The target was a type IV secretion system protein from Klebsiella pneumoniae.

Target sequence: KDIQLEQTDEIQNQVSQALGEINSLSNRVALAKDSKESQDLANSIQLKSVMLNTLTTQWEMSVKAADKREKVLEAERVKQWNQQQLNAPTADLNNL

Starting antibody Fv, numbered sequentially along each chain: VH: EVQLVESGGGLVQPGGSLRLSCATSGFTFSDYNMSWVRQPPGKALEWLGFIQSKKYGETTEYSASVKGRFSISRDNSQSILYLQMNTLRAEDSATYYCARNRGSGLRLAYWGQGTSVTVSS VL: DIVMTQSPSSLAVSAGEKVTMSCKSSQSLTLGNIKTAFLAWYQQKPGQSPKLLIYWLSRRHSGVPDRFTGSGSGTDFTLTINGVQAEDLAVYYCKQDFIGQTFGGGTKLELK

Folding the sequences together gives this model.
């Protein structure tokens, strides 16, 4: 129903998965058998960390957009309720 | 209306296998990630794993407690989620729930009623 | 990996009281630039499946009364019920989705 909230969910999933991948790579650094493997893992961690920063920014912006949309929807509900109050008496006159 | 119904629980001996099903309706199943969570009697909830939606390649992730023994799969044409449990142990005795989420594992908003698994000799 | 510790394990209250319960994580669930956390709260009444209350630290799920509030940062999180009702008697679980997914041990809320 709320596309913005669902998009925020999907970005959060990607953030969580990137964090898990970085954690897994970090554990493998501790077990690396030579300097080439250690450097390859560190490079991968660095790349994933840059991706995580981008995803985190996207996620924060998406949460802010979802909060703004909710405030707009609440204001629209109040406006619709007010309009129904204004229209109730005149509806009888329009049924001639 | 979103509905999730688990089935396939029962009594099984240690070392045995059991396959649980979660029949779903009221939503486009292939668009959603699906999770399995269990609860031993009188104890806390334990997340077991999930399977991603079709869009994300239906990849799986498991908790350390079940990785290698349990397998999650889905049939998008029938809208059924599965949990294959192998090499069952007494500590696997629990109520097993399926749950739906779009992406975030924090927003498990829809749960089934659970199915009971008892592992006993 | 991430251990979630809830306290107390149980507490008893009278209707109308304000209740707080704690959830602590073994690692920070907060990203540095974000004022939220990868933490949710669930309610489970006897014989029922869990229900989502709060996600992303403090955002209430649709239909959850505003007497329920989530707060905290870093590794320390709190669920507050301001004016407990009889229907709030349940076990409450926190859950993280920062690295892996882990539930806490639960806090049982009982009526005095």

All structures and binding effects here were predicted rather than measured, and could be mistaken.

The first candidate carried light-chain Y55M, at a framework tyrosine that only grazed target Leu5. The mutation was predicted to be a wash, and the parent sequence stayed. Methionine did settle against Leu5, but that added hydrophobic contact apparently counted for little.

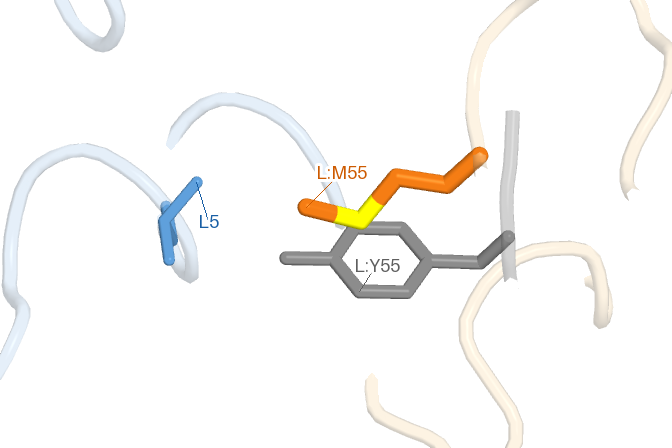
Light-chain Y55M beside target Leu5, with the old side chain in gray, the new one in orange and the target in blue. These views use one predicted model apiece and draw its polar contacts as dashes; a bond that most other predictions lack is treated as absent in the text.

The second candidate combined heavy-chain R107N + light-chain I34M. Arg107, in CDR-H3, had lain against target Leu5 and Asp9 and formed a salt bridge with Asp9. Ile34, in CDR-L1, had rested on target Thr56, Trp59 and Glu60. The pair improved predicted affinity and became the parent sequence. Met34 kept the same partners, while Asn107 only brushed the target. Heavy-chain Arg102 shifted its salt bridging from target Glu6 and Glu10 to Asp9, and heavy-chain Leu106 gained contact with target Gln12. The smaller residue may have let CDR-H3 seat better, though this candidate could not separate the mutations.

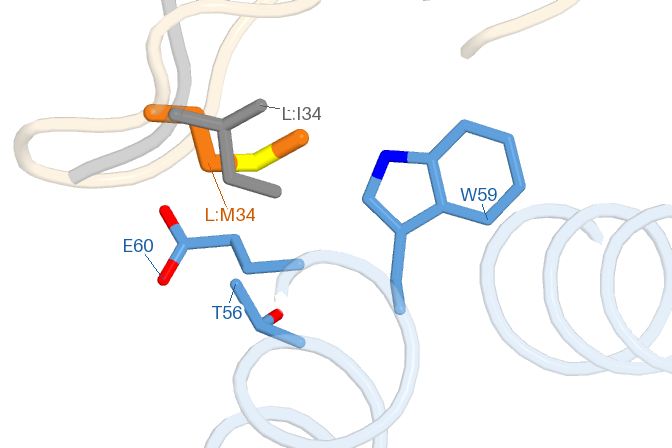
Light-chain I34M with target Thr56, Trp59 and Glu60.

Next came heavy-chain R102E + light-chain F98L + I99Q. Arg102 had contacted target Leu5 and paired with Asp9. In CDR-L3, Phe98 and Ile99 had covered target Leu19, with Ile99 reaching Asn23 and the Phe98 backbone hydrogen-bonding to Ser16. The changes were expected to make a far looser binder than the parent sequence and were dropped. No reliable bound arrangement emerged. Glutamate facing Asp9 could have turned attraction into repulsion, and glutamine could have spoiled the greasy contact with Leu19, but neither was tested alone.

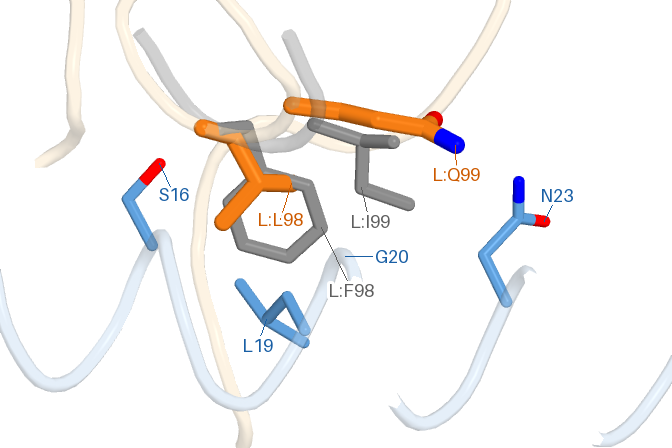
Light-chain F98L + I99Q laid onto the parent's pose, with target Ser16, Leu19, Gly20 and Asn23.

The fourth candidate was heavy-chain F50D + light-chain M34W + W56Y. Phe50 had scarcely reached target Asn13, and Met34 had sat on target Thr56, Trp59 and Glu60. Trp56, in CDR-L2, had spanned target Leu5, Thr8, Asp9 and Trp59 and hydrogen-bonded to Gln12. The set was predicted to be highly detrimental to binding and was discarded. The antibody could not be placed on the target with confidence. Losing the broad tryptophan ring, crowding position 34 and replacing an aromatic with a charge were all plausible causes.

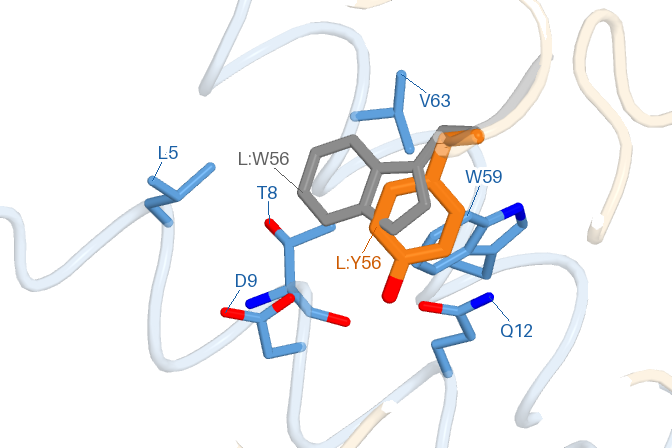
Light-chain W56Y laid onto the parent's pose, with target Leu5, Thr8, Asp9, Gln12, Trp59 and Val63.

Light-chain L57D altered a CDR-L2 leucine that had no persistent contact with the target. It was predicted to be an improvement and joined the parent sequence. Asp57 made no lasting contact either, and light-chain Arg59 stopped touching target Ala66. The contacts did not explain the gain.

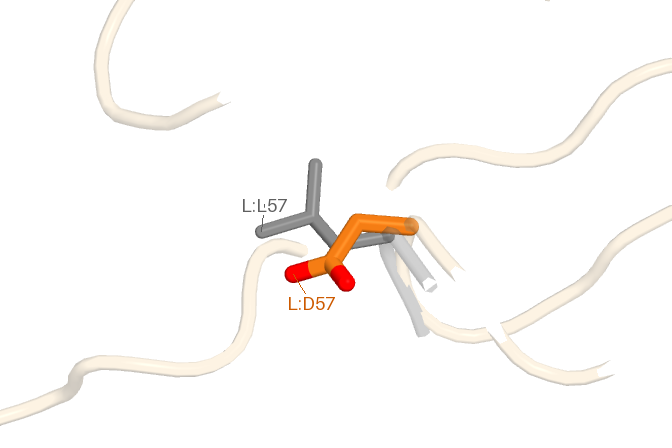
Light-chain L57D, with no target residue near enough to be drawn.

Heavy-chain N107R restored the original arginine, replacing an asparagine that by now hydrogen-bonded to target Gln12. This weakened predicted affinity, so Asn107 stayed. Arginine recovered its contact with target Leu5 and its salt bridge to Asp9, but heavy-chain Ser104 and Leu106 lost their contacts with target Asn13, and light-chain Trp56 left Asp9. The long side chain seemed to cost its neighbors more than the salt bridge returned, suggesting that R107N had contributed to the earlier gain.

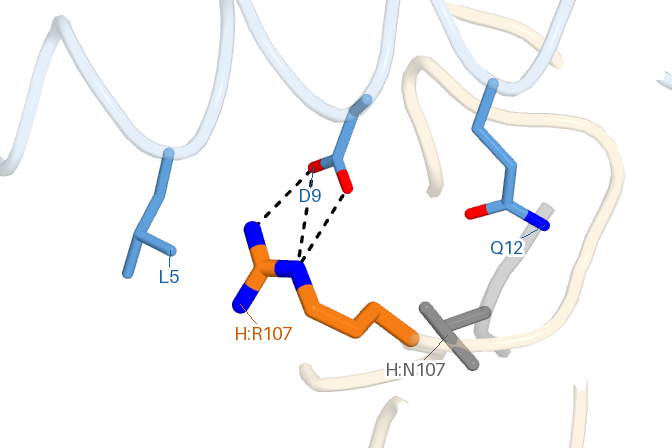
Heavy-chain N107R with target Leu5, Asp9 and Gln12.

Heavy-chain L106Q replaced the CDR-H3 leucine lying against target Gln12 and Asn13. The modelled binder was neither tighter nor looser, and the parent sequence stood. Glutamine kept both contacts and added a hydrogen bond to target Ser16, while light-chain Phe98 lost its backbone bond to that serine and Ile99 left target Asn23. The gains and losses may have cancelled.

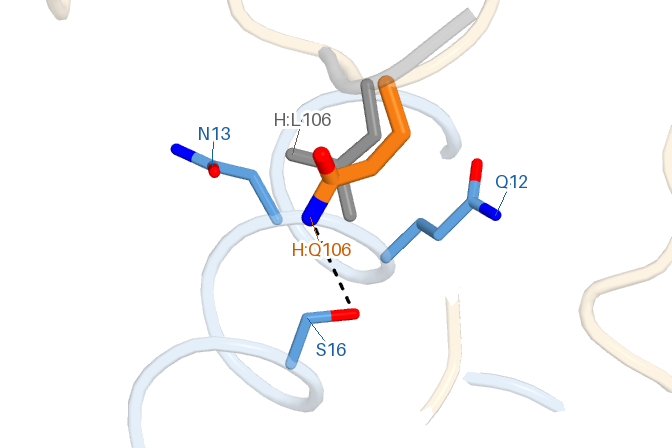
Heavy-chain L106Q with target Gln12, Asn13 and Ser16.

Heavy-chain L106E changed the same leucine, again starting from its contacts with target Gln12 and Asn13. It was predicted to harm binding severely and was rejected. No dependable pose was found. Since glutamine is nearly the same shape and had been tolerated, the likely culprit was negative charge close to target Asp9.

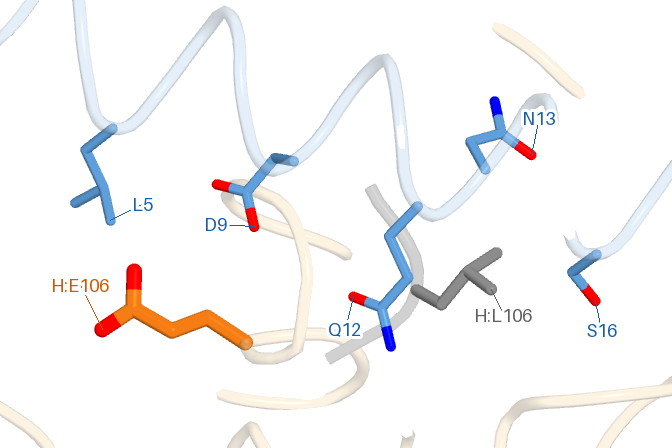
Heavy-chain L106E laid onto the parent's pose, with target Leu5, Asp9, Gln12, Asn13 and Ser16.

The ninth candidate carried light-chain M34Y + F38Q + D97N. Met34 had touched target Thr56 and Trp59, Phe38 had nestled among target Gln12, Val15 and Trp59, and Asp97 had made a backbone hydrogen bond to target Ser16. The combination was a predicted setback and was not kept. Asn97 preserved the bond, but Tyr34 moved off Trp59 toward target Thr57 and Glu60, and Gln38 lost Val15 while gaining a hydrogen bond to Gln12. Poorer coverage of the hydrophobic patch was a reasonable explanation, although no single mutation could be blamed.

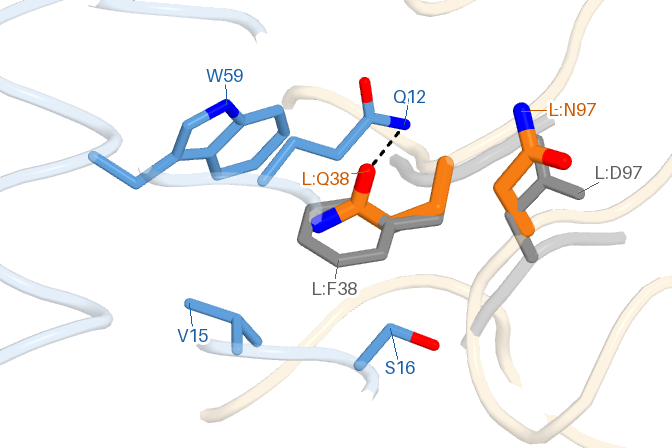
Light-chain F38Q + D97N with target Gln12, Val15, Ser16 and Trp59.

Heavy-chain Y56R + L106A followed. Tyr56, in CDR-H2, had leaned on and hydrogen-bonded to target Glu10, and Leu106 had contacted target Gln12 and Asn13. Predicted affinity was left about as it was, and so was the parent sequence. Arg56 formed a salt bridge with Glu10 while heavy-chain Lys55 lost its own, so one charge pair apparently just replaced another. Ala106 hardly reached Gln12, hinting that bulk there was dispensable, unless the arginine masked a loss.

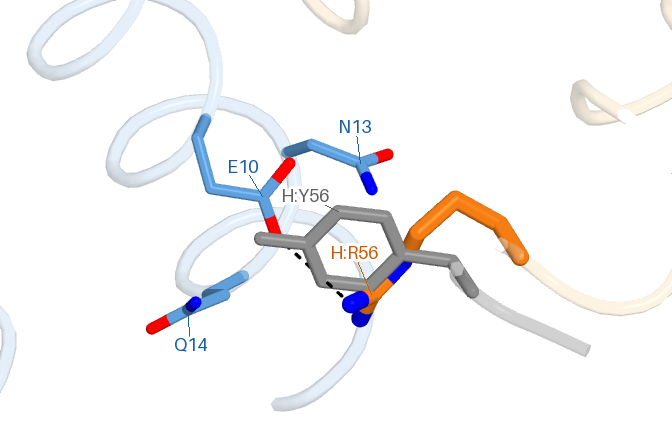
Heavy-chain Y56R with target Glu10, Asn13 and Gln14.

The eleventh candidate joined heavy-chain S104T + light-chain F98L + I99L. Ser104 and Phe98 had made backbone hydrogen bonds to target Asn13 and Ser16, respectively. Phe98 and Ile99 had shared target Leu19, and Ile99 had also touched Asn23. The result was predicted to be a tighter binder and became the parent sequence. All these contacts survived, while light-chain Leu31 gained contact with Leu19 and heavy-chain Glu61 hydrogen-bonded to target Gln17. The leucines may have fitted more snugly around Leu19, though the threonine could equally have helped. The presence of F98L here also suggested that it had not been the main problem in the third candidate.

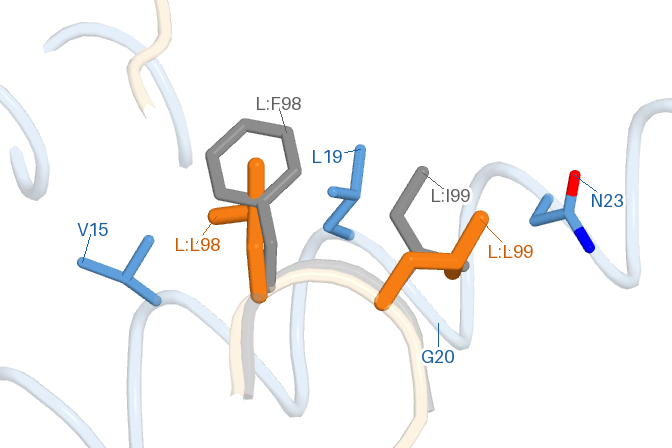
Light-chain F98L + I99L with target Val15, Leu19, Gly20 and Asn23.

Heavy-chain G105T added a side chain to a CDR-H3 glycine that had only skimmed target Asp9 and Asn13. It was predicted to be detrimental to binding, and glycine was retained. Threonine pressed on Asp9 and hydrogen-bonded to target Gln12, but heavy-chain Tyr56 and Glu61 lost their hold on target Glu10 and Gln17. The branched residue may have shifted the heavy chain, or hindered a loop shape that glycine allowed.

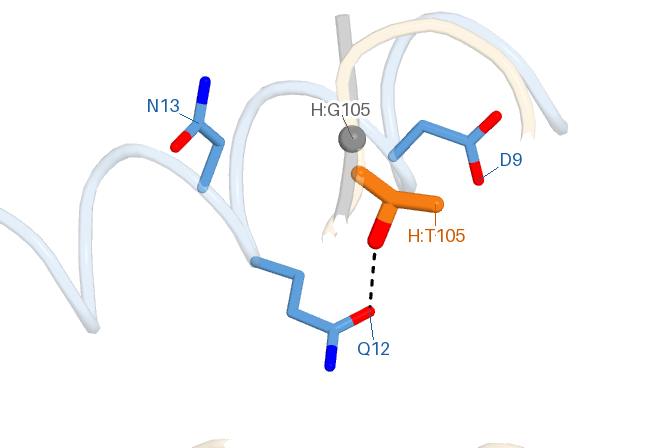
Heavy-chain G105T with target Asp9, Gln12 and Asn13.

In heavy-chain L106K + light-chain K35N, the leucine had rested on target Gln12 and Asn13, while Lys35, in CDR-L1, had lain along target Glu60 and bonded to it through the backbone. The pair was computed to be a wash and was set aside. Lys106 kept leucine's contacts and hydrogen-bonded to target Asn13 and Ser16, and Asn35 kept the backbone bond. However, light-chain Asp97 and Leu98 lost their bonds to Ser16. As with glutamine, reaching that serine from position 106 seemed to come at the expense of CDR-L3.

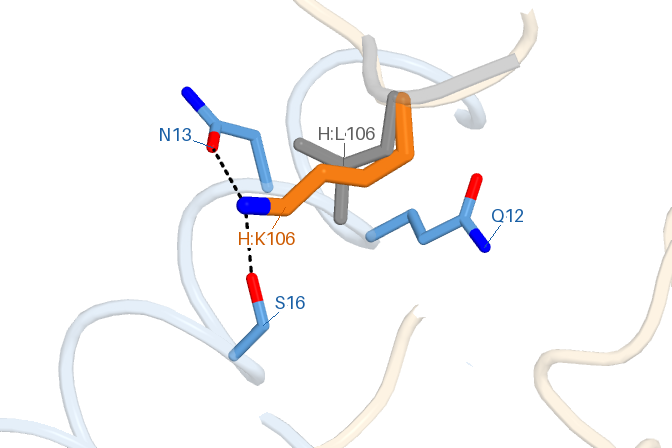
Heavy-chain L106K with target Gln12, Asn13 and Ser16.

Heavy-chain L106H put an imidazole ring where leucine had met target Gln12 and Asn13. It left predicted affinity essentially unchanged, so leucine remained. Histidine held both contacts and hydrogen-bonded to Asn13. Elsewhere, light-chain Asn33 gained a bond to target Thr57 and heavy-chain Glu61 lost its bond to target Gln17. The site appeared to accept varied side chains provided they were not acidic.

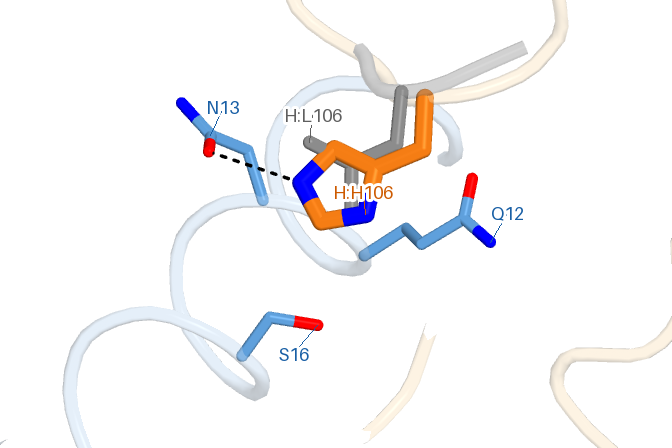
Heavy-chain L106H with target Gln12, Asn13 and Ser16.

Light-chain R59Y replaced the CDR-L2 arginine that had formed a salt bridge with target Asp67. The binder was expected to hold neither more nor less tightly, and the mutation was not adopted. Tyrosine lay against target Val63 and Asp67, and this packing probably made up for the lost charge pair.

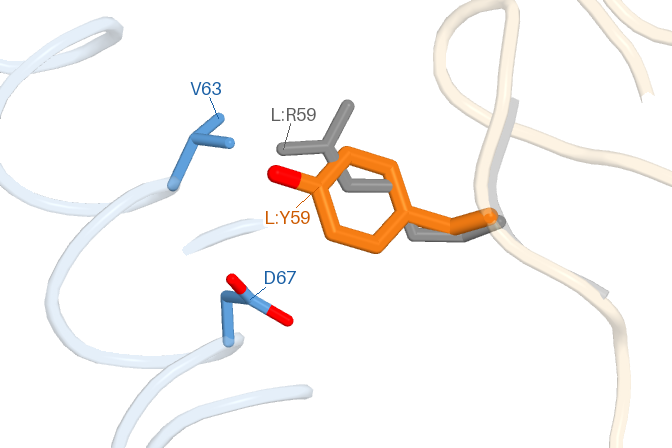
Light-chain R59Y with target Val63 and Asp67.

The best design was therefore the eleventh candidate, carrying heavy-chain S104T + R107N and light-chain I34M + L57D + F98L + I99L. It was predicted to bind far better than the starting antibody, with a confidently modelled interface.

Final sequence: VH: EVQLVESGGGLVQPGGSLRLSCATSGFTFSDYNMSWVRQPPGKALEWLGFIQSKKYGETTEYSASVKGRFSISRDNSQSILYLQMNTLRAEDSATYYCARNRGTGLNLAYWGQGTSVTVSS VL: DIVMTQSPSSLAVSAGEKVTMSCKSSQSLTLGNMKTAFLAWYQQKPGQSPKLLIYWDSRRHSGVPDRFTGSGSGTDFTLTINGVQAEDLAVYYCKQDLLGQTFGGGTKLELK

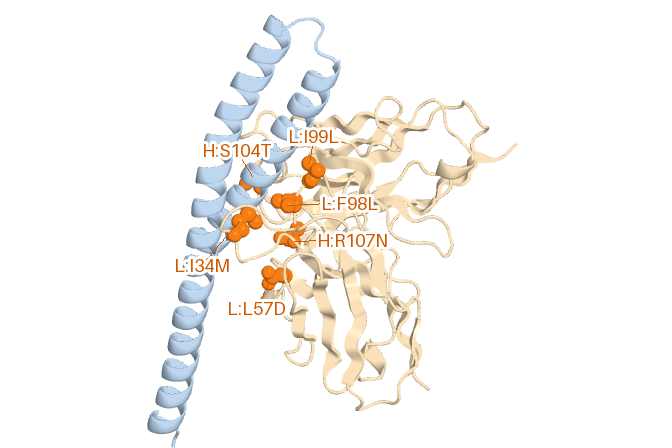
The final complex, with the target in pale blue, the binder in pale orange and side chains that differ from the start as orange spheres.

Overall, the predictions favored hydrophobic light-chain cover for the target's helical surface: Trp56 across target Leu5, Thr8 and Trp59, Phe38 against target Val15 and Trp59, Met34 on target Thr56 and Trp59, and leucines at 31, 98 and 99 around target Leu19. Much of this evidence came from combined mutations. They also favored light-chain Asp57, for reasons the contacts left open, while light-chain 55 and 59 tolerated replacement.

From the heavy chain, the predictions favored positive or hydrogen-bonding partners for the target's acidic residues, with Arg102 at Asp9 and Lys55 and Tyr56 at Glu10. Near target Gln12 and Asn13, they favored keeping the backbone bond from Thr104, glycine at 105 and a compact, neutral asparagine at 107. The changes to avoid were an acid at heavy-chain 106 and probably at 102, arginine at 107, threonine at 105 and, less certainly, large aromatics at light-chain 34 or polar residues on the hydrophobic patches. A new hydrogen bond or salt bridge brought no predicted benefit when neighboring residues gave up contacts in exchange.